Substitutions in a nanobody against a bacterial response regulator

The starting design is a 122-residue nanobody (VHH) modelled against the mostly helical face of a bacterial response regulator. All structures and binding effects described here are computed, and none has been measured. Residues are numbered sequentially along each chain, not by an antibody scheme.

Target: MPNKILIVEDNDNNRRLFQDILSFHGHEVAVASDGQEGVALARQLMPDLVLMDIQMPGMDGMSAGCQLKADPATRGLRIIALTSFAMQGDEAKFLAAGFDGYLSKPVSTRELPILVKKWLEATP

Starting design: QVQLVESGGGLVQAGGSLRLSCAASGSTSSIRAMGWYRQAPGKQRELVAVIFFQGDTDYADSVEGRSTISSDNAKNTVYLQLSSLKPEDTAVYYCNAGARNPRNPRFPVRYWGQGTQVTVSS

A model of the two together, with the target as the first chain:
């Protein structure tokens, strides 16, 4: 069965492109356009991987990720931060908040499916 | 329903070039990506190049710098230009389209052409 991926991204073009890339590589892909929708869909779908844009208007991705990690029902979800911050120390911030990794924007068409496959294949 | 027809394969000498074409027909408005895979004898099918609806592209390392994928939306056709061909490029090249099912957009639909043989002689 294909792995289920949830993409939480407010930018329409980015959201569509990320979905198209990962669908082309054989994944089942759901999308959300804001953090509140992202949390609701994560709970409903229990995806194998969540790609969470940190910088969103309204409920930001850090808050959405923290909410999912605080809830015993969704705490086990793998959540990867999508972030424009590529400075040293940003990874530690996301890991301390409970994120399972991060991916710097702009997202490479080459790198996205490779990294997603790695995260999906990782064992605890 | 999408049908894909490849053309442009053949025999070429090492160092030469080929242009592969893939014409799509049918429900082409549902297409979100088109690309090329290849399969050499005894090897797994591998991605060669892909172009997405917004124009973004990706290439396999083995052809990067020697290939260009492009589209002509007026003809619903995607092209793969291969240059500086090597014997290891010998394979059947398959056109592929990724489409979105509007009734179930989470689940991609894939279409394949029947393939075109590229043979590179040394």
């Amino acid at each position: 069965m294909p792995n289920k991926i949830l993409i939480v991204e407010d930018n329409d073009n980015n959201r569509r492109l990320f979905q198209d890339i990962l669908s082309f590589h054989g994944h089942e892909v759901a999308v959300a356009s804001d953090g509140q929708e992202g949390v609701a869909l994560a709970r409903q779908l229990m995806p194998d991987l969540v790609l969470m844009d940190i910088q969103m208007p309204g409920m930001d991705g850090m808050s959405a990720g923290c909410q999912l990690k605080a809830d015993p029902a969704t705490r086990g979800l793998r959540i990867i931060a999508l972030t424009s911050f590529a400075m040293q120390g940003d990874e530690a911030k996301f890991l301390a908040a409970g994120f399972d990794g991060y991916l710097s924007k702009p997202v490479s068409t080459r790198e996205l499916p490779i990294l997603v496959k790695k995260w999906l294949e990782a064992t605890p | 329903q999408v049908q894909l027809v490849e053309s442009g394969g053949g025999l070429v000498q090492a160092g030469g070039s080929l242009r592969l074409s893939c014409a799509a027909s049918g429900s082409t408005s549902s297409i979100r990506a088109m690309g090329w895979y290849r399969q050499a004898p005894g090897k797994q099918r591998e991605l060669v190049a892909v172009i997405f609806f917004q124009g973004d592209t990706d290439y396999a390392d083995s052809v990067e710098g020697r290939s260009t994928i492009s589209s002509d939306n007026a003809k619903n056709t995607v092209y793969l230009q291969l240059s500086s061909l090597k014997p290891e490029d010998t394979a059947v090249y398959y056109c592929n389209a990724g489409a979105r099912n509007p009734r179930n957009p989470r689940f991609p639909v894939r279409y394949w052409g029947q393939g075109t043989q590229v043979t590179v002689s040394s």

The binder's Ala33, Tyr37, Leu47, Val50 and Phe52 surround the target's Phe24. Binder Arg32 and Arg100 form salt bridges with target Asp20, while binder Asp58, Asp61 and Glu64 gather around target Arg110. CDR3 reaches the target strand from Glu28 to Ala30. Each round alters the current lead, the best design so far, and is judged against it.

Round 1. What happens when F52L in CDR2 is combined with G98F in CDR3?

Result: The pair is predicted to be very harmful. Binder Phe52 lies against target Leu17, Asp20, Ile21 and Phe24, while Gly98 only grazes Phe24. The variant has no reliable placement on the target. Losing the ring at 52 or crowding position 98 could each be responsible.

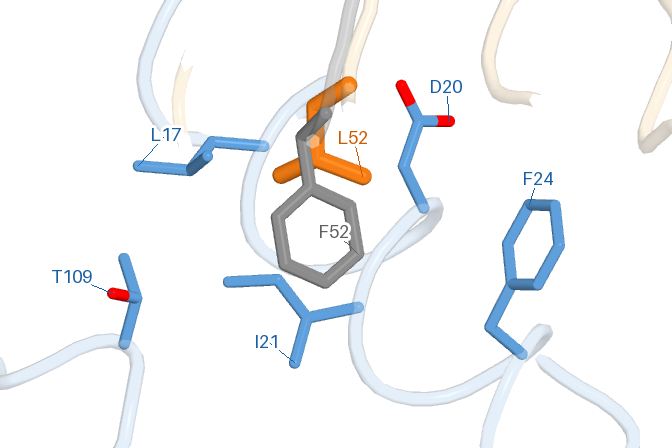
F52L near target Leu17, Asp20, Ile21 and Phe24, with the old side chain gray, the new one orange and target residues blue. Here and below, any dashes link polar atoms that lie close in one sampled model; some don't hold up in repeat predictions, and the text doesn't count them.

Round 2. How does G98I fare alone?

Result: It is predicted to be helpful and joins the lead. Glycine has no side chain to offer, whereas Ile98 rests on target Ser23 and Phe24. The added nonpolar contact apparently outweighs two costs: binder Arg100 loses its salt bridge to target Asp20, and binder Arg32 nears the like-charged target Arg16.

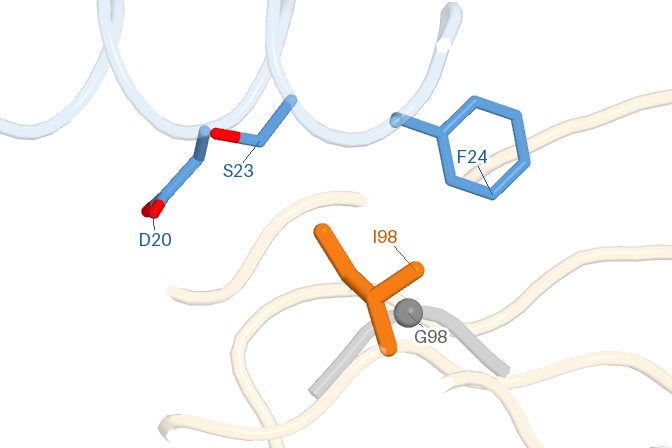
G98I beside target Asp20, Ser23 and Phe24.

Round 3. What follows from R32E in CDR1 with D58E in CDR2?

Result: A very harmful effect is predicted. Glu32 gains a salt bridge to target Arg16 but puts a negative charge beside Asp20, the arginine's former partner. Glu58 hydrogen-bonds to target His25 and gives up the aspartate's salt bridge and packing with target Arg110. Either trade could be costly.

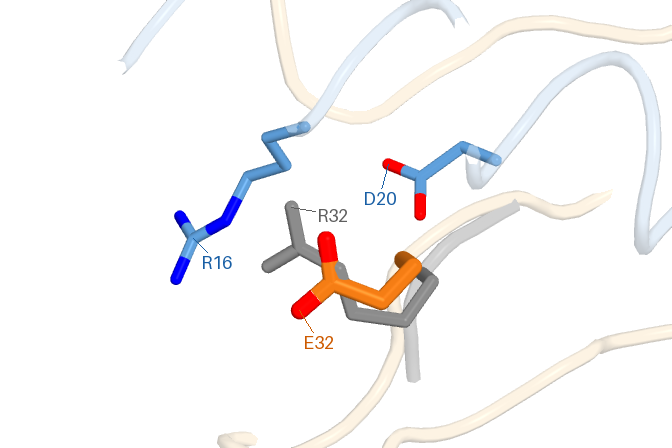
R32E with target Arg16 and Asp20.

Round 4. What does D58V do?

Result: This substitution is predicted to be very harmful. Binder Asp58 pairs with target Arg110, and with valine the model finds no dependable pose. A branched, nonpolar side chain probably suits this charged patch poorly.

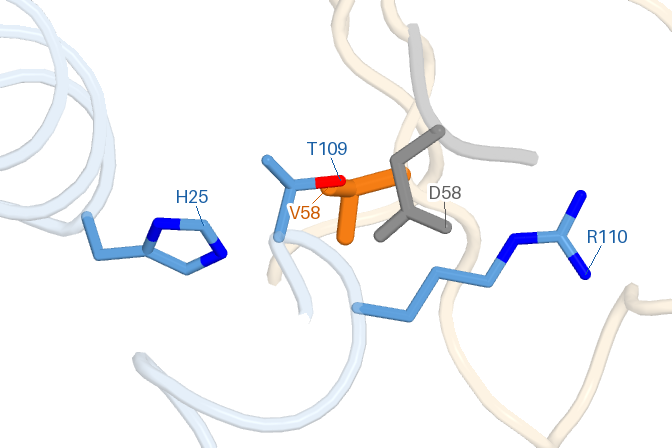
D58V near target His25, Thr109 and Arg110.

Round 5. How do V50L in CDR2 and F107V in CDR3 perform together?

Result: They are predicted to be very harmful. In the lead, Val50 touches target Phe24 and Phe107 touches target Glu28. The variant's pose is too uncertain to show new contacts. Leucine may crowd Phe24, but the two effects cannot be separated here.

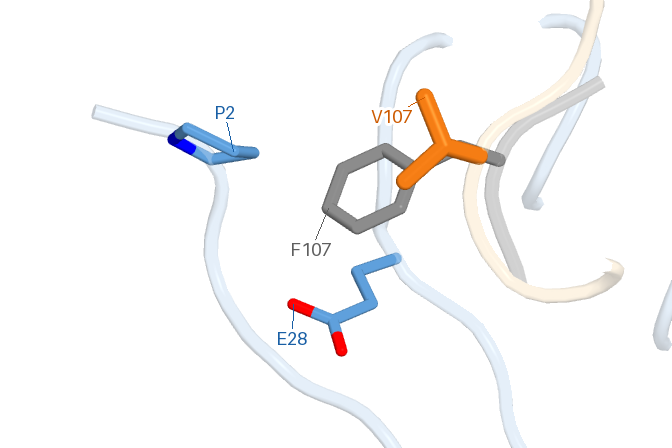
F107V, overlaid on the earlier pose, near target Pro2 and Glu28.

Round 6. What is the effect of M34I, F52Y and F53R?

Result: The trio is predicted to be helpful, and all three are carried forward. Tyr52 keeps the phenylalanine's contacts with target Leu17, Asp20, Ile21, Phe24 and Thr109. Ile34 brushes Phe24, where methionine had no lasting contact, and position 53 has no stable contact before or after. Such small differences do not explain the gain.

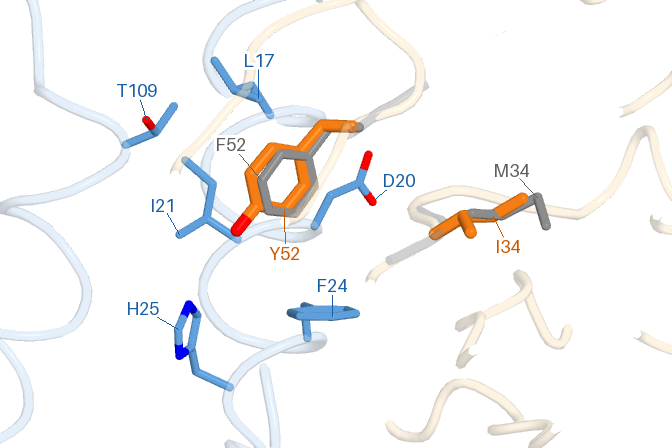
F52Y and M34I with target Leu17, Asp20, Ile21, Phe24 and Thr109.

Round 7. Where do Y52V, Y59A and R106P take the design?

Result: The prediction is that they are very harmful. Val52 retains target Asp20 and Ile21 but no longer reaches Leu17, Phe24 or Thr109. Position 59 loses its backbone hydrogen bond to target Arg110. Pro106, which has no backbone NH, loses the arginine's backbone bond to target Val29 and its salt bridge to Glu28. New contacts with target Phe24 and His25 elsewhere do not appear to compensate.

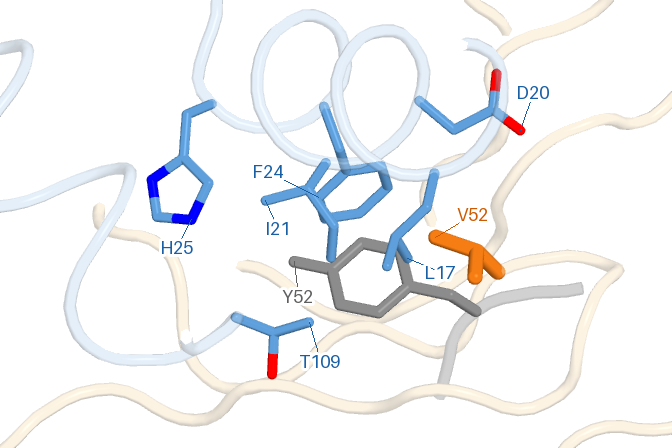
Y52V among target Leu17, Asp20, Ile21, Phe24 and Thr109.

Round 8. What comes of P108L in CDR3?

Result: On its own it is predicted to be very harmful. Leu108 keeps proline's contact with target Ser23 and adds Gln19. However, despite a few new contacts elsewhere, binder Ala33 and Tyr52 come off target Phe24, and Tyr52 also leaves Thr109. Proline may hold the loop in a shape that seats the rest of the binder.

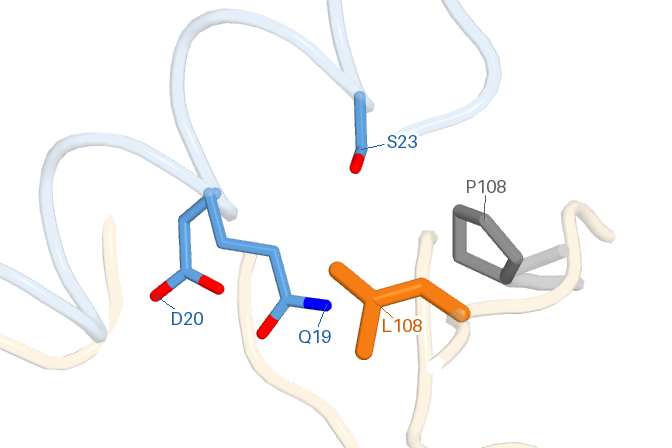
P108L beside target Gln19, Asp20 and Ser23.

Round 9. How does the design respond to R53L and R110N?

Result: The combination is predicted to be harmful. Position 53 makes no stable contact either way. The binder's own Arg110, in CDR3, hydrogen-bonds to the backbone of target Ser23 and Phe24, which the shorter asparagine does not reach. Binder Ala33 also leaves Phe24. The missing bonds are a plausible cause, though R53L may contribute.

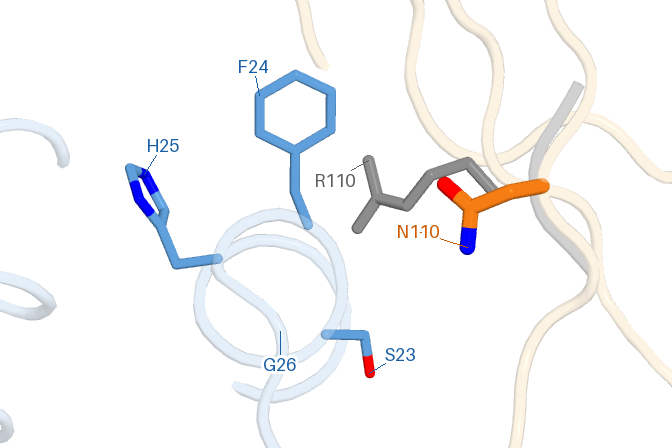
Binder R110N near target Ser23, Phe24, His25 and Gly26.

Round 10. What about I34V together with F107V?

Result: These substitutions are predicted to be helpful, and both enter the lead. Val34 still grazes target Phe24 and Val107 still meets target Glu28, so the contacts leave the gain unexplained. Since valine is accommodated at 107, V50L becomes the likelier cause of the round 5 outcome, although the background differs.

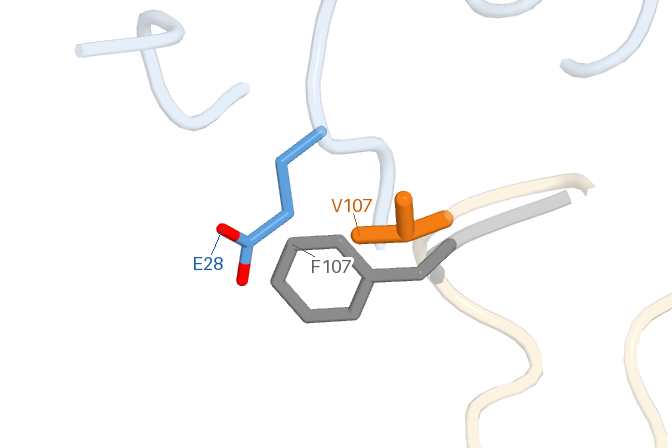
F107V next to target Glu28.

Round 11. What do G35V and R106V bring?

Result: Together they are predicted to be very harmful, with no trustworthy pose. In the lead, Gly35 sits at the edge of target Phe24, and Arg106 lies along target Val29 and Ala30 with a backbone bond to Val29. Valine may not fit at 35, or may disturb that pairing at 106.

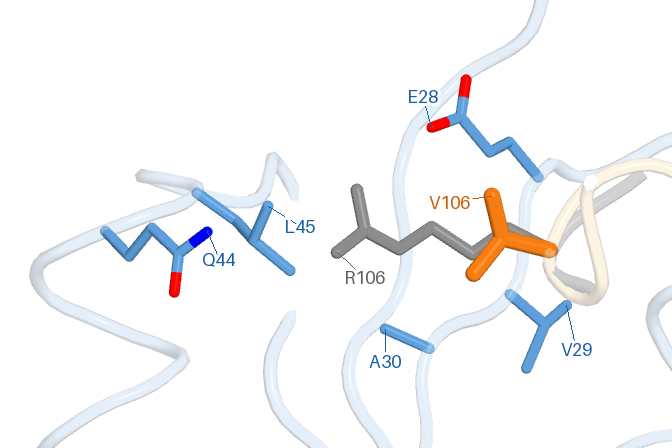
R106V, overlaid on the earlier pose, near target Glu28, Val29 and Ala30.

Round 12. How do A33T, T57N and R106M compare with the current lead?

Result: They are predicted to be very harmful. Thr33 still touches target Phe24, but position 57 loses its backbone hydrogen bond to target Thr109. Met106 keeps the bond to target Val29 and adds packing on Lys4, Glu28 and Leu45. The lost bond or extra bulk at 33 may be to blame, and wider contact at 106 does not rescue the design.

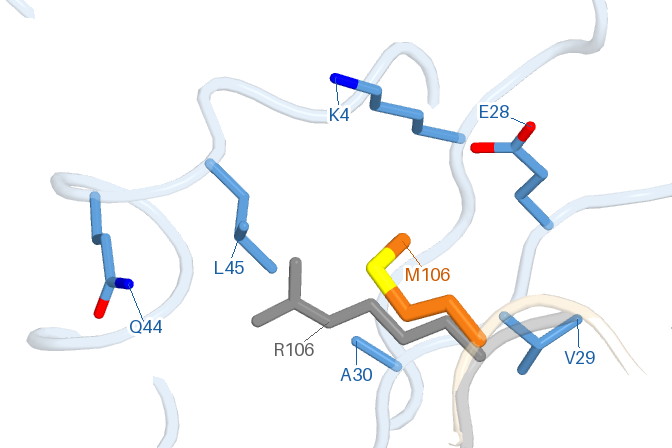
R106M with target Lys4, Glu28, Val29, Ala30 and Leu45.

Round 13. What does R32E do by itself?

Result: The charge reversal is predicted to be very harmful. Arg32 forms a salt bridge with target Asp20, and with glutamate no convincing pose emerges. Replacing attraction with repulsion is the likely reason, and could also account for round 3.

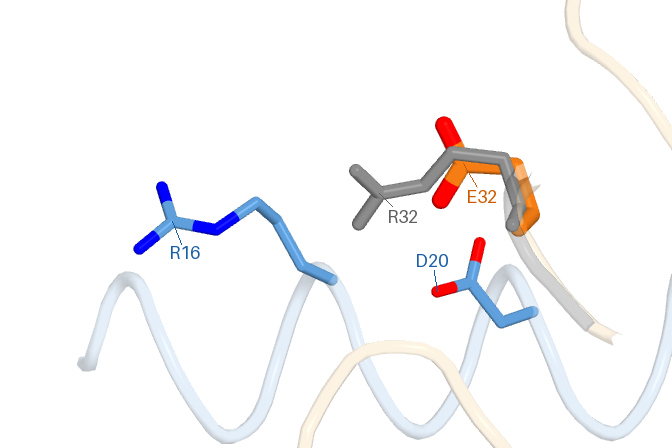
R32E, overlaid on the earlier pose, beside target Arg16 and Asp20.

Round 14. What happens with Q54G and D58E, both in CDR2?

Result: The pair is predicted to be harmless but brings no clear gain, so the lead stands. Gly54 gives up glutamine's packing and hydrogen bond with target Asn13. Glu58 still packs on target Thr109 and Arg110, trading the salt bridge for a hydrogen bond to His25. Binder Tyr52 and Asp56 leave Thr109, and Tyr59 loses its bond to target Arg110. Position 58 thus seems to accept either acid, even without that salt bridge.

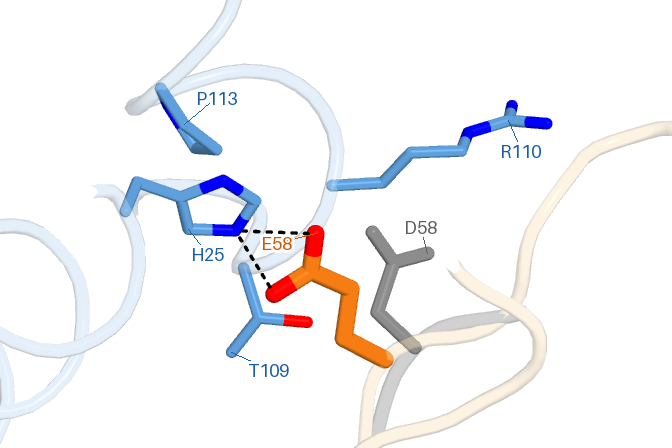
D58E near target His25, Thr109 and Arg110.

Round 15. How do R53S, Q54G and V109A fare?

Result: This set is predicted to be harmful. Position 53 only skims target Asp20 before and after, and binder position 109 has no stable contact. Gly54 again loses target Asn13, while binder Arg32 gains packing on target Arg16. Because the Asn13 loss was tolerated alongside D58E, the contacts offer no clear explanation.

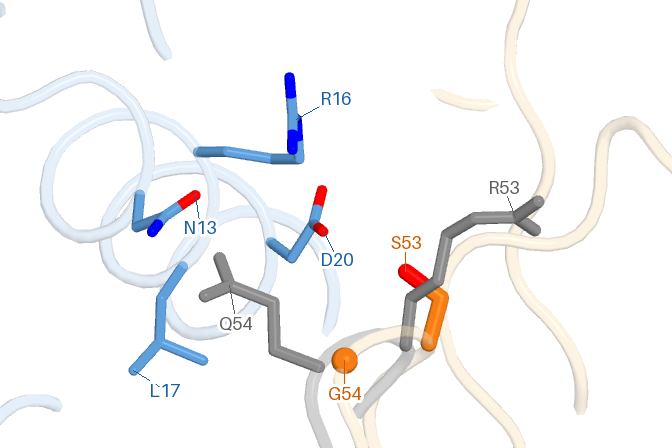
Q54G and R53S near target Asn13, Arg16, Leu17 and Asp20.

Round 16. What results from V34Y, D58S and P108L?

Result: A very harmful outcome is predicted. Tyr34 still only grazes target Phe24, and Leu108 still touches Ser23. Ser58 keeps contact with target Arg110 but loses the salt bridge and the packing on Thr109. Binder Tyr52 also leaves Thr109, and CDR3 loses backbone bonds to target Gln19 and Val29. P108L was damaging alone, so the cost of the other two is uncertain.

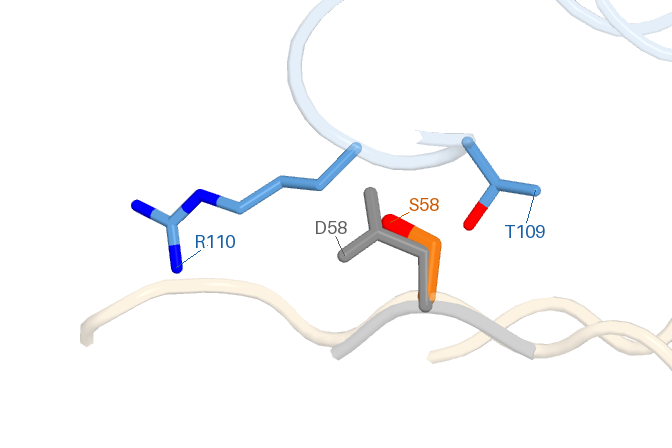
D58S with target Thr109 and Arg110.

The best design overall is the lead from round 10, carrying M34V, F52Y, F53R, G98I and F107V relative to the start. It is predicted to bind far better than the starting design, with a confidently modelled interface.

Final design: QVQLVESGGGLVQAGGSLRLSCAASGSTSSIRAVGWYRQAPGKQRELVAVIYRQGDTDYADSVEGRSTISSDNAKNTVYLQLSSLKPEDTAVYYCNAIARNPRNPRVPVRYWGQGTQVTVSS

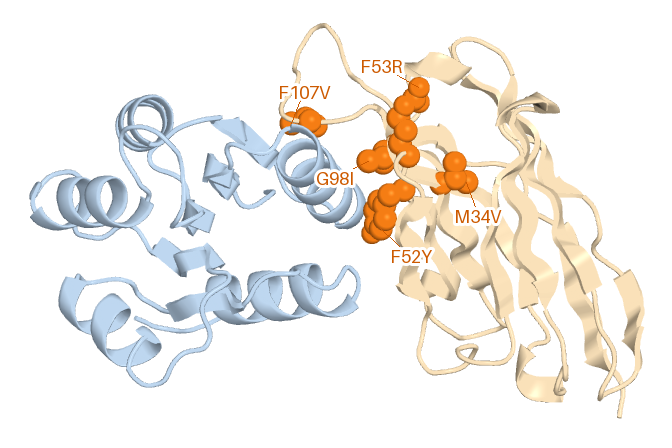
The whole final complex, with the target pale blue, the binder pale orange and side chains that differ from the start as orange spheres.

The predictions favor a close, largely nonpolar enclosure for target Phe24, built from binder Ala33, Tyr37, Leu47, Val50, an aromatic ring at 52 and Ile98. Of these, only Ile98 has a benefit shown by a lone substitution. Around that core, they favor binder Arg32 facing target Asp20, and an acid at 58 joining Asp61 and Glu64 near target Arg110. In CDR3 they favor keeping Pro108, the backbone pairing of Arg106 with target Val29, and binder Arg110's bonds to the target backbone at Ser23 and Phe24.

The clearest things to avoid, by these predictions, are glutamate at binder position 32, valine at 58 and leucine at 108. Extra bulk at 33, 35 or 50, losing the ring at 52 and replacing Arg106 also look risky, though each was tried only alongside other substitutions.